# Design review: a minibinder against the alkyl sulfatase C-terminal region from Amycolatopsis

Target sequence: MTEQAGTGTTDLVARLDVLAREPDTPAESRTRLLDALFDRMAARLRPGRAAAVDAAVCWRFPGGTGDGGFDRYEMVIRDGRCTVGRDLREPRRRVTVTLDPGDLGALLTGGATPVVLFVTGRIRVRGDLAFAAGLLGFFDLPEKG

Starting binder: DLSEFEREDLKNFYLFLAFTAKRDGDYDGFVYYIRKAFDAGDEGIYPDIDEIIKYFSKRDPDTADALRTMRDEYSN

The predicted pose of the binder on its target:
């Protein structure tokens, strides 16, 4: 039995697409899938590219149960490492990125590029836009195609 | 020639300028900086450039036409 059975990144993205279409999905199911996606994203950090980065990024997902109706993930990139959690204390955020979970999944699988999502308004950025424009380049993500 | 990291940095700088231009309604600047970003990245045109063209087709048809011209130049 291969690991493809329900734990692959493509499978997680498909589950997020289903959740986006079903308005009464339990918050635990959405959170479990987002946790898994961020674990995979953090594991794809390019440590040589990110070696000089010392920054925190807040990822916000509307339609959640947290403050203001957002689910929040705090990402810290420091010393060539990336950690992501829902309860991390972040004394100084460089940017806040707001998007739907399905769009994060598309970025992680090569289904969309950051350029398209920024241009069409599907990703919204508050804070250091120059840092945000290069943010996904710190990760080894599939090329669109 | 630029190193891989220098090309990535240049690409990200032009993307920042493109996003700023789009936000400010400077669509000629947007197209110019998107072209500069593609050239810097040592990549072909973005595979989903058609989605950007579609976005502009209703909002600014001249920009959509300019993006189609750019797409066709890179595809040939």
């Amino acid at each position: 039995m291969t690991e493809q059975a329900g734990t692959g990144t493509t499978d997680l993205v498909a589950r997020l697409d289903v959740l986006a279409r079903e308005p009464d999905t339990p918050a635990e199911s959405r959170t479990r899938l987002l946790d898994a996606l961020f674990d995979r994203m953090a594991a794809r950090l390019r440590p040589g590219r990110a070696a000089a980065v010392d920054a925190a990024v807040c990822w916000r997902f509307p339609g959640g149960t947290g403050d203001g109706g957002f689910d929040r993930y705090e990402m810290v990139i420091r010393d060539g490492r990336c950690t992501v959690g829902r309860d991390l204390r972040e004394p100084r955020r460089r940017v806040t990125v707001t998007l739907d979970p399905g769009d994060l999944g598309a970025l992680l699988t090569g289904g969309a590029t950051p350029v398209v999502l920024f241009v069409t308004g599907r990703i919204r950025v508050r804070g250091d836009l120059a840092f945000a424009a290069g943010l996904l380049g710190f990760f080894d993500l599939p090329e669109k195609g | 020639d630029l190193s891989e990291f220098e090309r990535e940095d240049l690409k990200n700088f032009y993307l920042f300028l493109a996003f700023t231009a789009k936000r400010d309604g400077d669509y000629d600047g947007f197209v110019y900086y998107i072209r500069k970003a593609f050239d810097a990245g040592d990549e072909g045109i973005y595979p989903d450039i058609d989605e950007i063209i579609k976005y502009f087709s209703k909002r600014d048809p001249d920009t959509a036409d300019a993006l189609r011209t750019m797409r066709d130049e890179y595809s040939n």

All structures and effects on binding described here were computed, not measured, and may be mistaken.

## The nonpolar patch and its charged rim

Trial 1 made the binder replacements Phe30→Met and Ile52→Ser, which were predicted to weaken the interaction greatly relative to the starting design, the first reference. Phe30 had rested against target Val119, and Ile52 against target Val116. The variant could not be placed reliably. Thinner nonpolar cover over these valines is a plausible cause, though neither change was isolated.

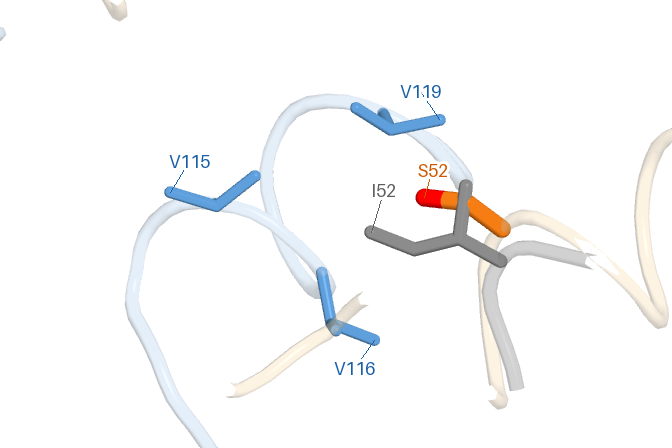
Ile52→Ser overlaid on the reference pose, with the old side chain gray, the new one orange, and target Val115, Val116 and Val119 blue. In every panel, a dashed line is a polar contact in that particular model; the discussion ignores those that don't recur across predictions.

In trial 2, Phe16→Lys with Phe56→Tyr was predicted to strongly disfavor complex formation. Phe16 had covered target Leu129 and Ala130, whereas Phe56 only grazed target Val119. No dependable pose emerged, perhaps because lysine brought a charge to a surface with no side chain to balance it.

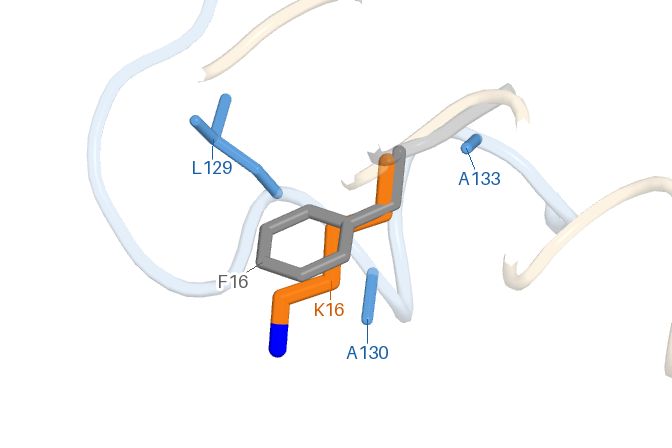
Phe16→Lys beside target Leu129, Ala130 and Ala133.

Trial 3, Glu8→Gln with Phe19→Tyr, gave a much looser binder than the reference in the prediction. Glu8 had formed salt bridges with target Arg46 and Arg49, and Phe19 had nestled among target Val115, Phe118 and Ala133. The new arrangement was uncertain, and either the lost charge or a hydroxyl in nonpolar surroundings could have been responsible.

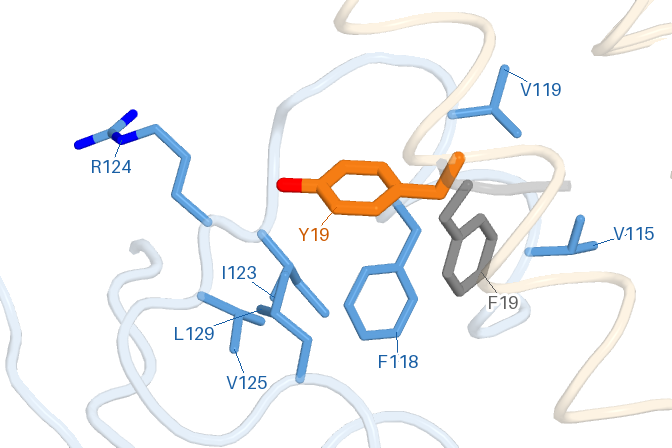
Phe19→Tyr near target Val115, Phe118, Val119 and Leu129.

For trial 4, the computed expectation was that Lys22→Phe with Phe56→Gly weakened binding severely. Lys22 had lain against target Val119 and hydrogen-bonded to its backbone, a bond that a phenylalanine side chain cannot make. Glycine may also have destabilized the binder's third helix, but there was no trustworthy pose to check either idea against.

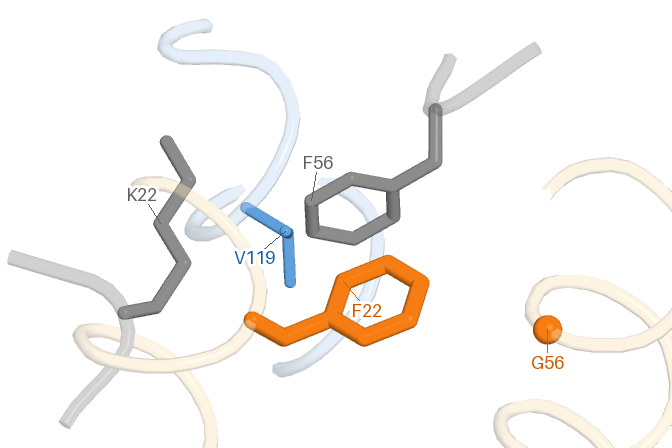
Lys22→Phe and Phe56→Gly around target Val119.

With Asp9→Asn and Phe19→Tyr in trial 5, the complex was predicted to form far less readily. Neutral asparagine could not keep the salt bridge from Asp9 to target Arg49, and tyrosine again added polarity to the ring facing target Val115 and Phe118. The binder found no clear position, adding to the suspicion of Tyr19.

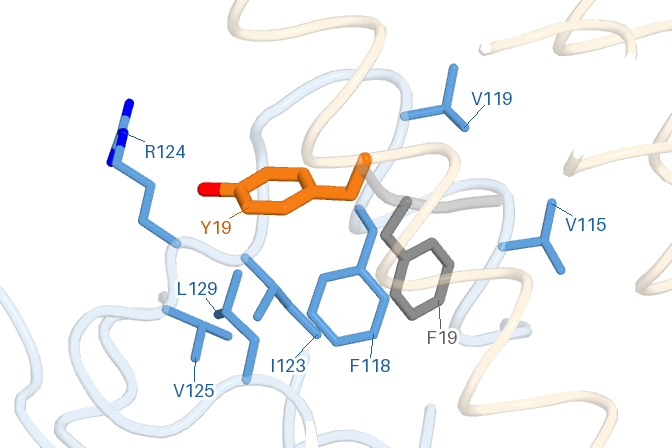
Phe19→Tyr with target Val115, Phe118, Ile123 and Val125.

The Phe19→Tyr, Phe30→Tyr form of the binder in trial 6 was modelled as gripping the target much less tightly. Both original rings had met nonpolar target side chains, Phe19 around Phe118 and Phe30 at Val119. Burying hydroxyls without hydrogen-bond partners is costly, which may explain the result, although the variant's contacts were unresolved.

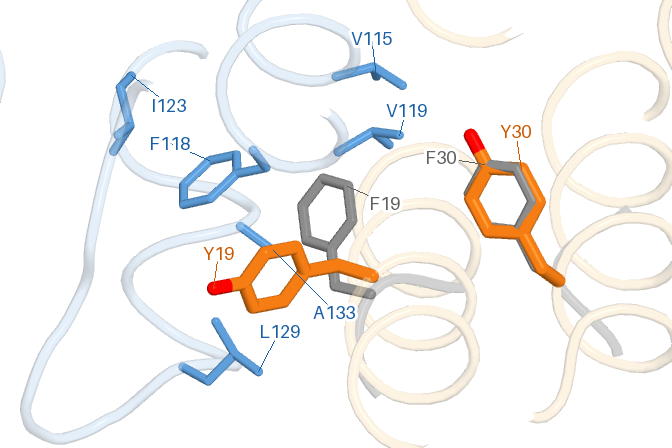
Phe19→Tyr and Phe30→Tyr overlaid on the reference pose, near target Val115, Phe118 and Val119.

The thing to know about Glu8→Ser with Lys22→Arg, trial 7, is that it sharply weakened the predicted interaction. Serine gave up the salt bridges to target Arg46 and Arg49. Arginine kept the charge of Lys22, but its broader tip may have suited the backbone of target Val119 less well. No reliable placement was obtained.

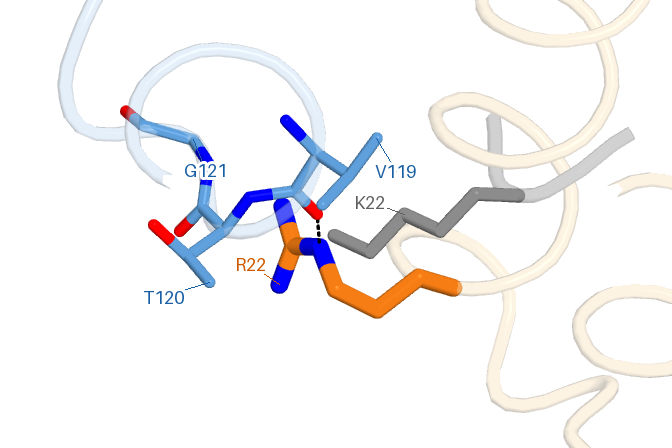
Lys22→Arg beside target Val119, Thr120 and Gly121.

In trial 8, Phe16→Leu with Glu43→Met was predicted to disfavor complex formation, though less severely than the earlier pairs. Glu43 had no lasting contact with the target, which points tentatively to the loss of the ring over target Leu129 and Ala130. Leucine is nonpolar too but offers less surface, and where it would sit remained unclear.

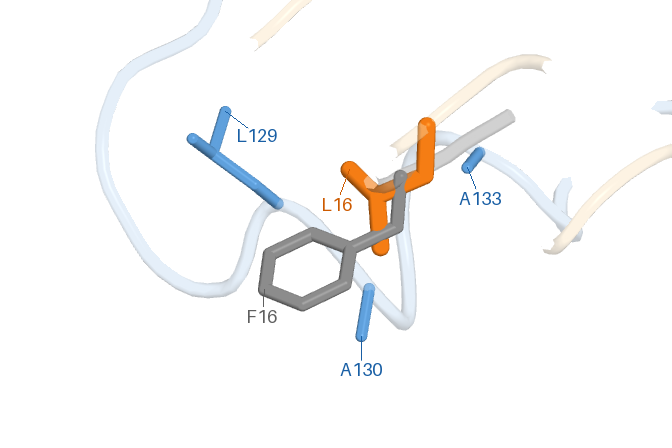
Phe16→Leu beside target Leu129, Ala130 and Ala133.

Trial 9 combined Ile52→Met and Phe56→Gln and was computed to make the binder far looser. A flexible chain replaced the branched one on target Val116, and a polar amide replaced the ring at the edge of target Val119. Without a credible pose, damage to the interface could not be told apart from damage to the binder's own packing.

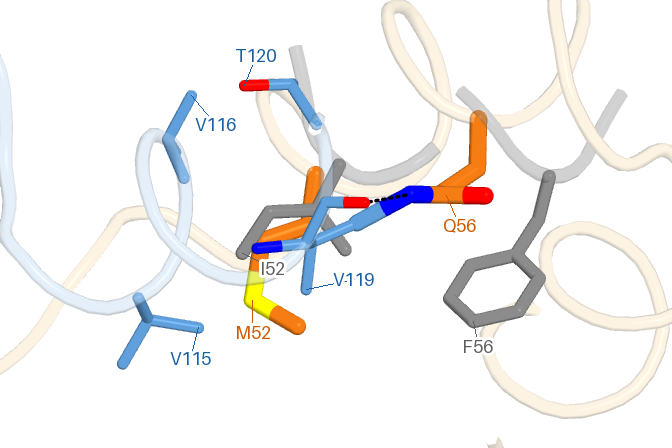
Ile52→Met and Phe56→Gln near target Val115, Val116, Val119 and Thr120.

## The target's loops at Arg49 and Thr113

For trial 10, the prediction was that Phe5→Trp with Phe13→Tyr strengthened binding. Trp5 lay against target Gly48 and Arg49, as Phe5 had. Neither residue at binder position 13 touched the target consistently, and binder Leu15 lost its contact with target Val115. A larger ring may cover an arginine better, but the contacts did not clearly explain the gain. Both replacements were carried forward in the new reference.

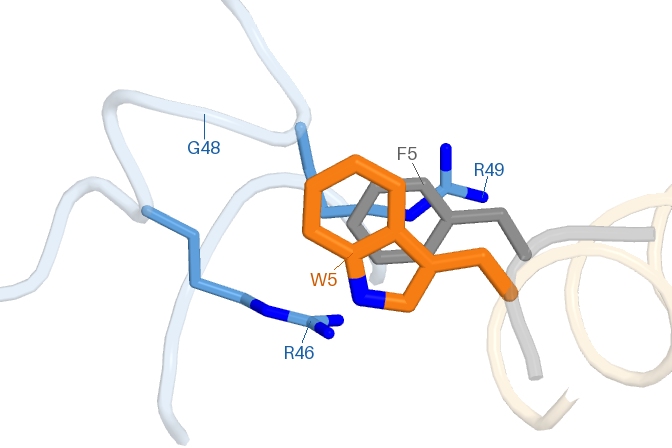
Phe5→Trp beside target Arg46, Gly48 and Arg49.

With Phe16→Met and Asp48→Glu in trial 11, the modelled complex formed much less readily. Asp48 had hydrogen-bonded to both the backbone and side chain of target Thr113 while touching target Val116. Glutamate keeps the charge but may overreach that site, and methionine removed the ring from target Leu129 and Ala130. The variant had no well-defined pose.

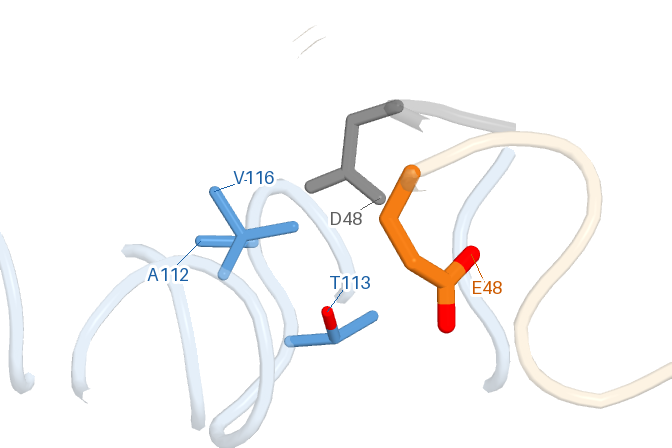
Asp48→Glu near target Ala112, Thr113 and Val116.

The Asp48→Glu, Ile52→Thr form in trial 12 was expected to hold the target far less tightly. Both original residues had touched target Val116, so the pair may have disturbed that packing along with the hydrogen bonds to target Thr113. Its position on the target was too uncertain to say which change mattered.

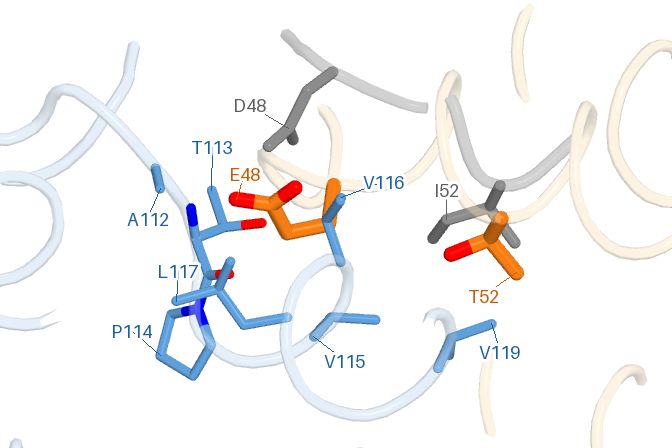
Asp48→Glu and Ile52→Thr overlaid on the reference pose, near target Thr113, Val116 and Val119.

## The target's helices around Leu129 and Val119

The main point about Phe16→Leu with Glu43→Pro, trial 13, is that it greatly weakened the computed interaction. Leucine again reduced the surface offered to target Leu129 and Ala130, and no firm placement emerged. Although Glu43 had no regular target partner, proline could have distorted the binder's third helix.

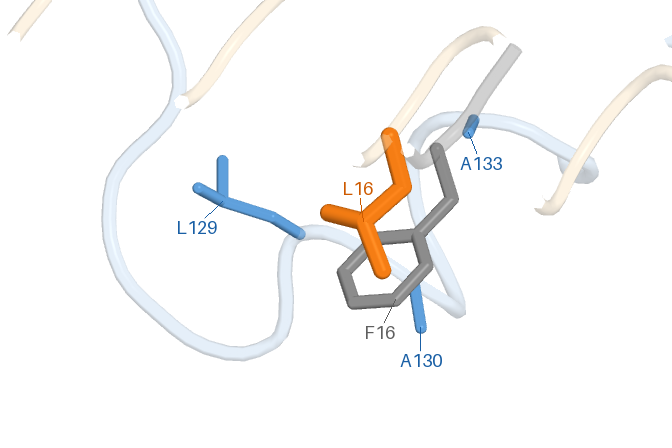
Phe16→Leu with target Leu129, Ala130 and Ala133.

In trial 14, Ile52→Thr with Phe56→Tyr was predicted to strongly favor complex formation. The binder shifted on the target. Thr52 met target Val119 where Ile52 had met Val116, and Tyr56 leaned on Val119 as Phe56 had in the reference. Along the binder's first helix, Asp9 gained contact with target Gly134, Asn12 with target Val115, and Tyr13 with target Leu129. Binder Trp5 left target Gly48, and binder Glu8 lost its salt bridges to target Arg46 and Arg49.

The gain seemed to come from reseating the whole interface, perhaps allowed by the smaller threonine. Each replacement had appeared in an unfavorable pair, so either they needed each other or their earlier partners, Phe16→Lys and Asp48→Glu, caused those losses. This design became the reference.

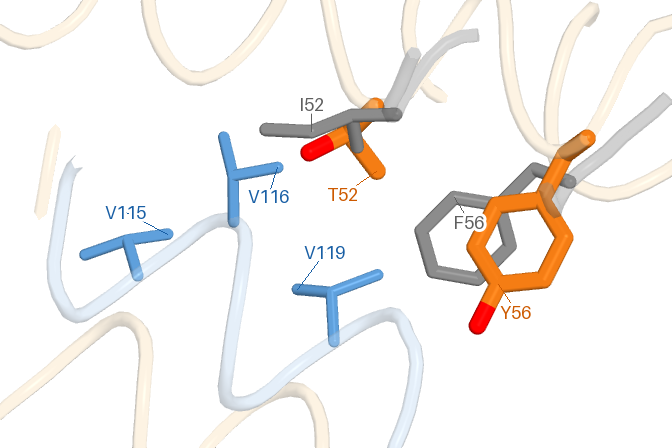
Ile52→Thr and Phe56→Tyr beside target Val115, Val116 and Val119.

Trial 15, Asp48→Glu with Tyr74→Phe, was predicted to give a much looser binder than this reference. In the shifted pose, Asp48 had still hydrogen-bonded to target Thr113 and had rested against target Val115, while Tyr74 made no sustained target contact. The variant could not be positioned with confidence, and the longer acid was the likelier cause.

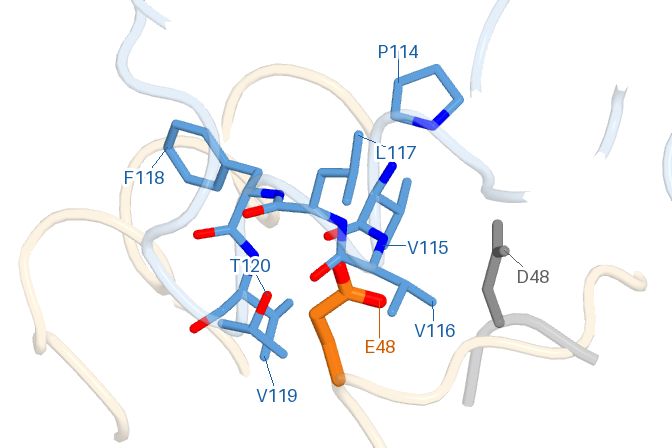
Asp48→Glu overlaid on the reference pose, near target Pro114, Val115 and Val116.

For trial 16, the expectation was that Trp5→Glu with Thr20→Trp weakened binding greatly. Trp5 had covered target Arg49, and Thr20 had only brushed target Phe118 and Leu129. No convincing pose was found. An opposite charge may have been a poor substitute for a ring on the arginine, or tryptophan may have been too bulky at position 20.

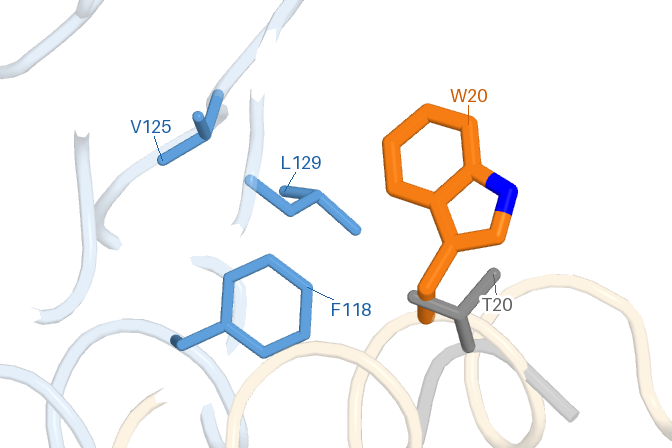
Thr20→Trp overlaid on the reference pose, near target Phe118, Val125 and Leu129.

With Glu8→Ser and Phe16→Met in trial 17, the complex was computed to form far less readily. Binder position 8 had no persistent target contact before or after. Phe16 had sat among target Pro114, Val115, Phe118, Leu129 and Ala133, whereas Met16 kept only Phe118 and Ala133 and added Val125. Packing was also lost between binder Phe19 and target Phe118, binder Asp48 and target Val115, and binder Tyr56 and target Val119.

A new salt bridge from binder Glu51 to target Lys144 and a hydrogen bond from Tyr56 to the Val119 backbone apparently did not compensate. This suggested that the ring at position 16 helped seat its neighbors.

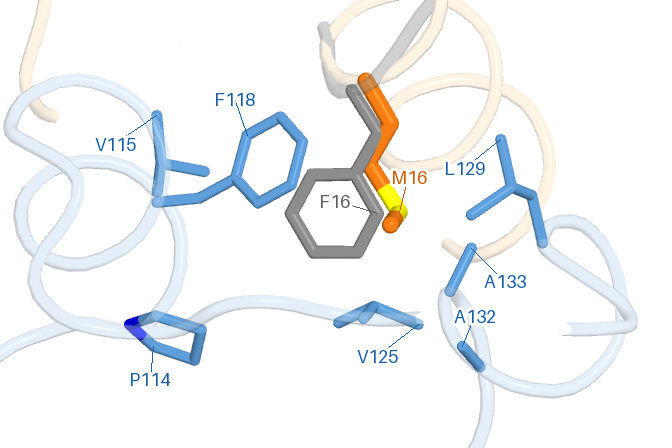
Phe16→Met among target Pro114, Val115, Phe118, Val125, Leu129 and Ala133.

The Leu17→Ala, Asp48→Glu form in trial 18 had a much weaker predicted grip on the target. Alanine lost the faint contact of Leu17 with target Leu129. Glu48 lay against target Val116, without the hydrogen bond to target Thr113 or the contact with target Val115. This supported the idea that length matters at position 48, though alanine may also have loosened the binder's own packing.

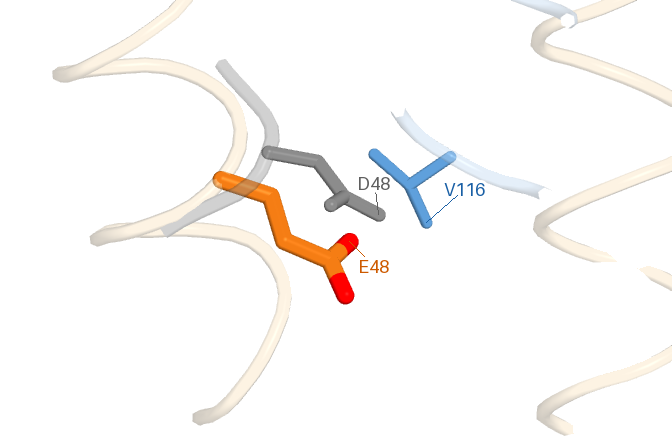
Asp48→Glu beside target Val116, with the earlier binder overlaid on the new pose.

## The interface as a whole

The best design came from trial 14. It carried Phe5→Trp, Phe13→Tyr, Ile52→Thr and Phe56→Tyr, had a confidently modelled interface, and was predicted to bind far better than the start.

Final binder: DLSEWEREDLKNYYLFLAFTAKRDGDYDGFVYYIRKAFDAGDEGIYPDIDETIKYYSKRDPDTADALRTMRDEYSN

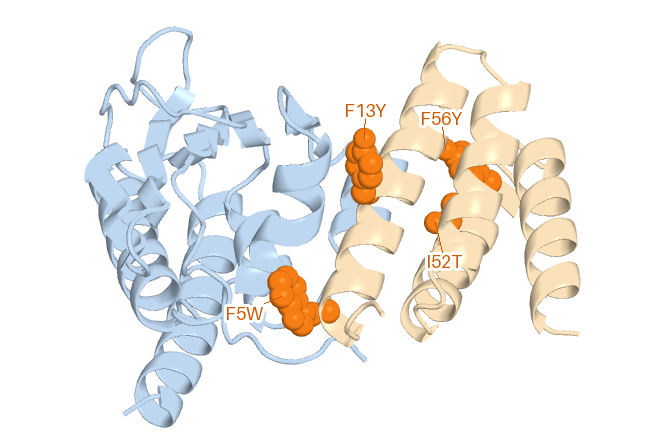
The whole final complex, with the target pale blue, the binder pale orange, and side chains that differ from the start as orange spheres.

The predictions favored aromatic cover of the target's nonpolar helices. Binder Phe16 sat centrally among target Val115, Phe118, Leu129 and Ala133, flanked by binder Phe19 on target Phe118 and Val119, binder Tyr13 on target Leu129 and Ala130, and binder Leu15 on target Val115. From the binder's third helix, the small Thr52 and aromatic Tyr56 shared target Val119, while Glu51 and Tyr55 met target Val116 and Thr120, respectively. At the rim, the broad ring of binder Trp5 covered target Arg49.

Among polar contacts, the predictions favored the short binder Asp48 for hydrogen bonding to target Thr113. Binder Asn12 and Arg23 bonded to the backbones of target Ala133 and Phe118, respectively, but were never varied. The salt bridges from binder Glu8 appeared dispensable once the pose shifted.

The predictions argued against leucine, methionine or lysine at binder position 16, tyrosine at 19 and glutamate at 48, since every variant carrying one fared worse. Because all replacements came in pairs, these preferences rest on recurring patterns and remain inferences.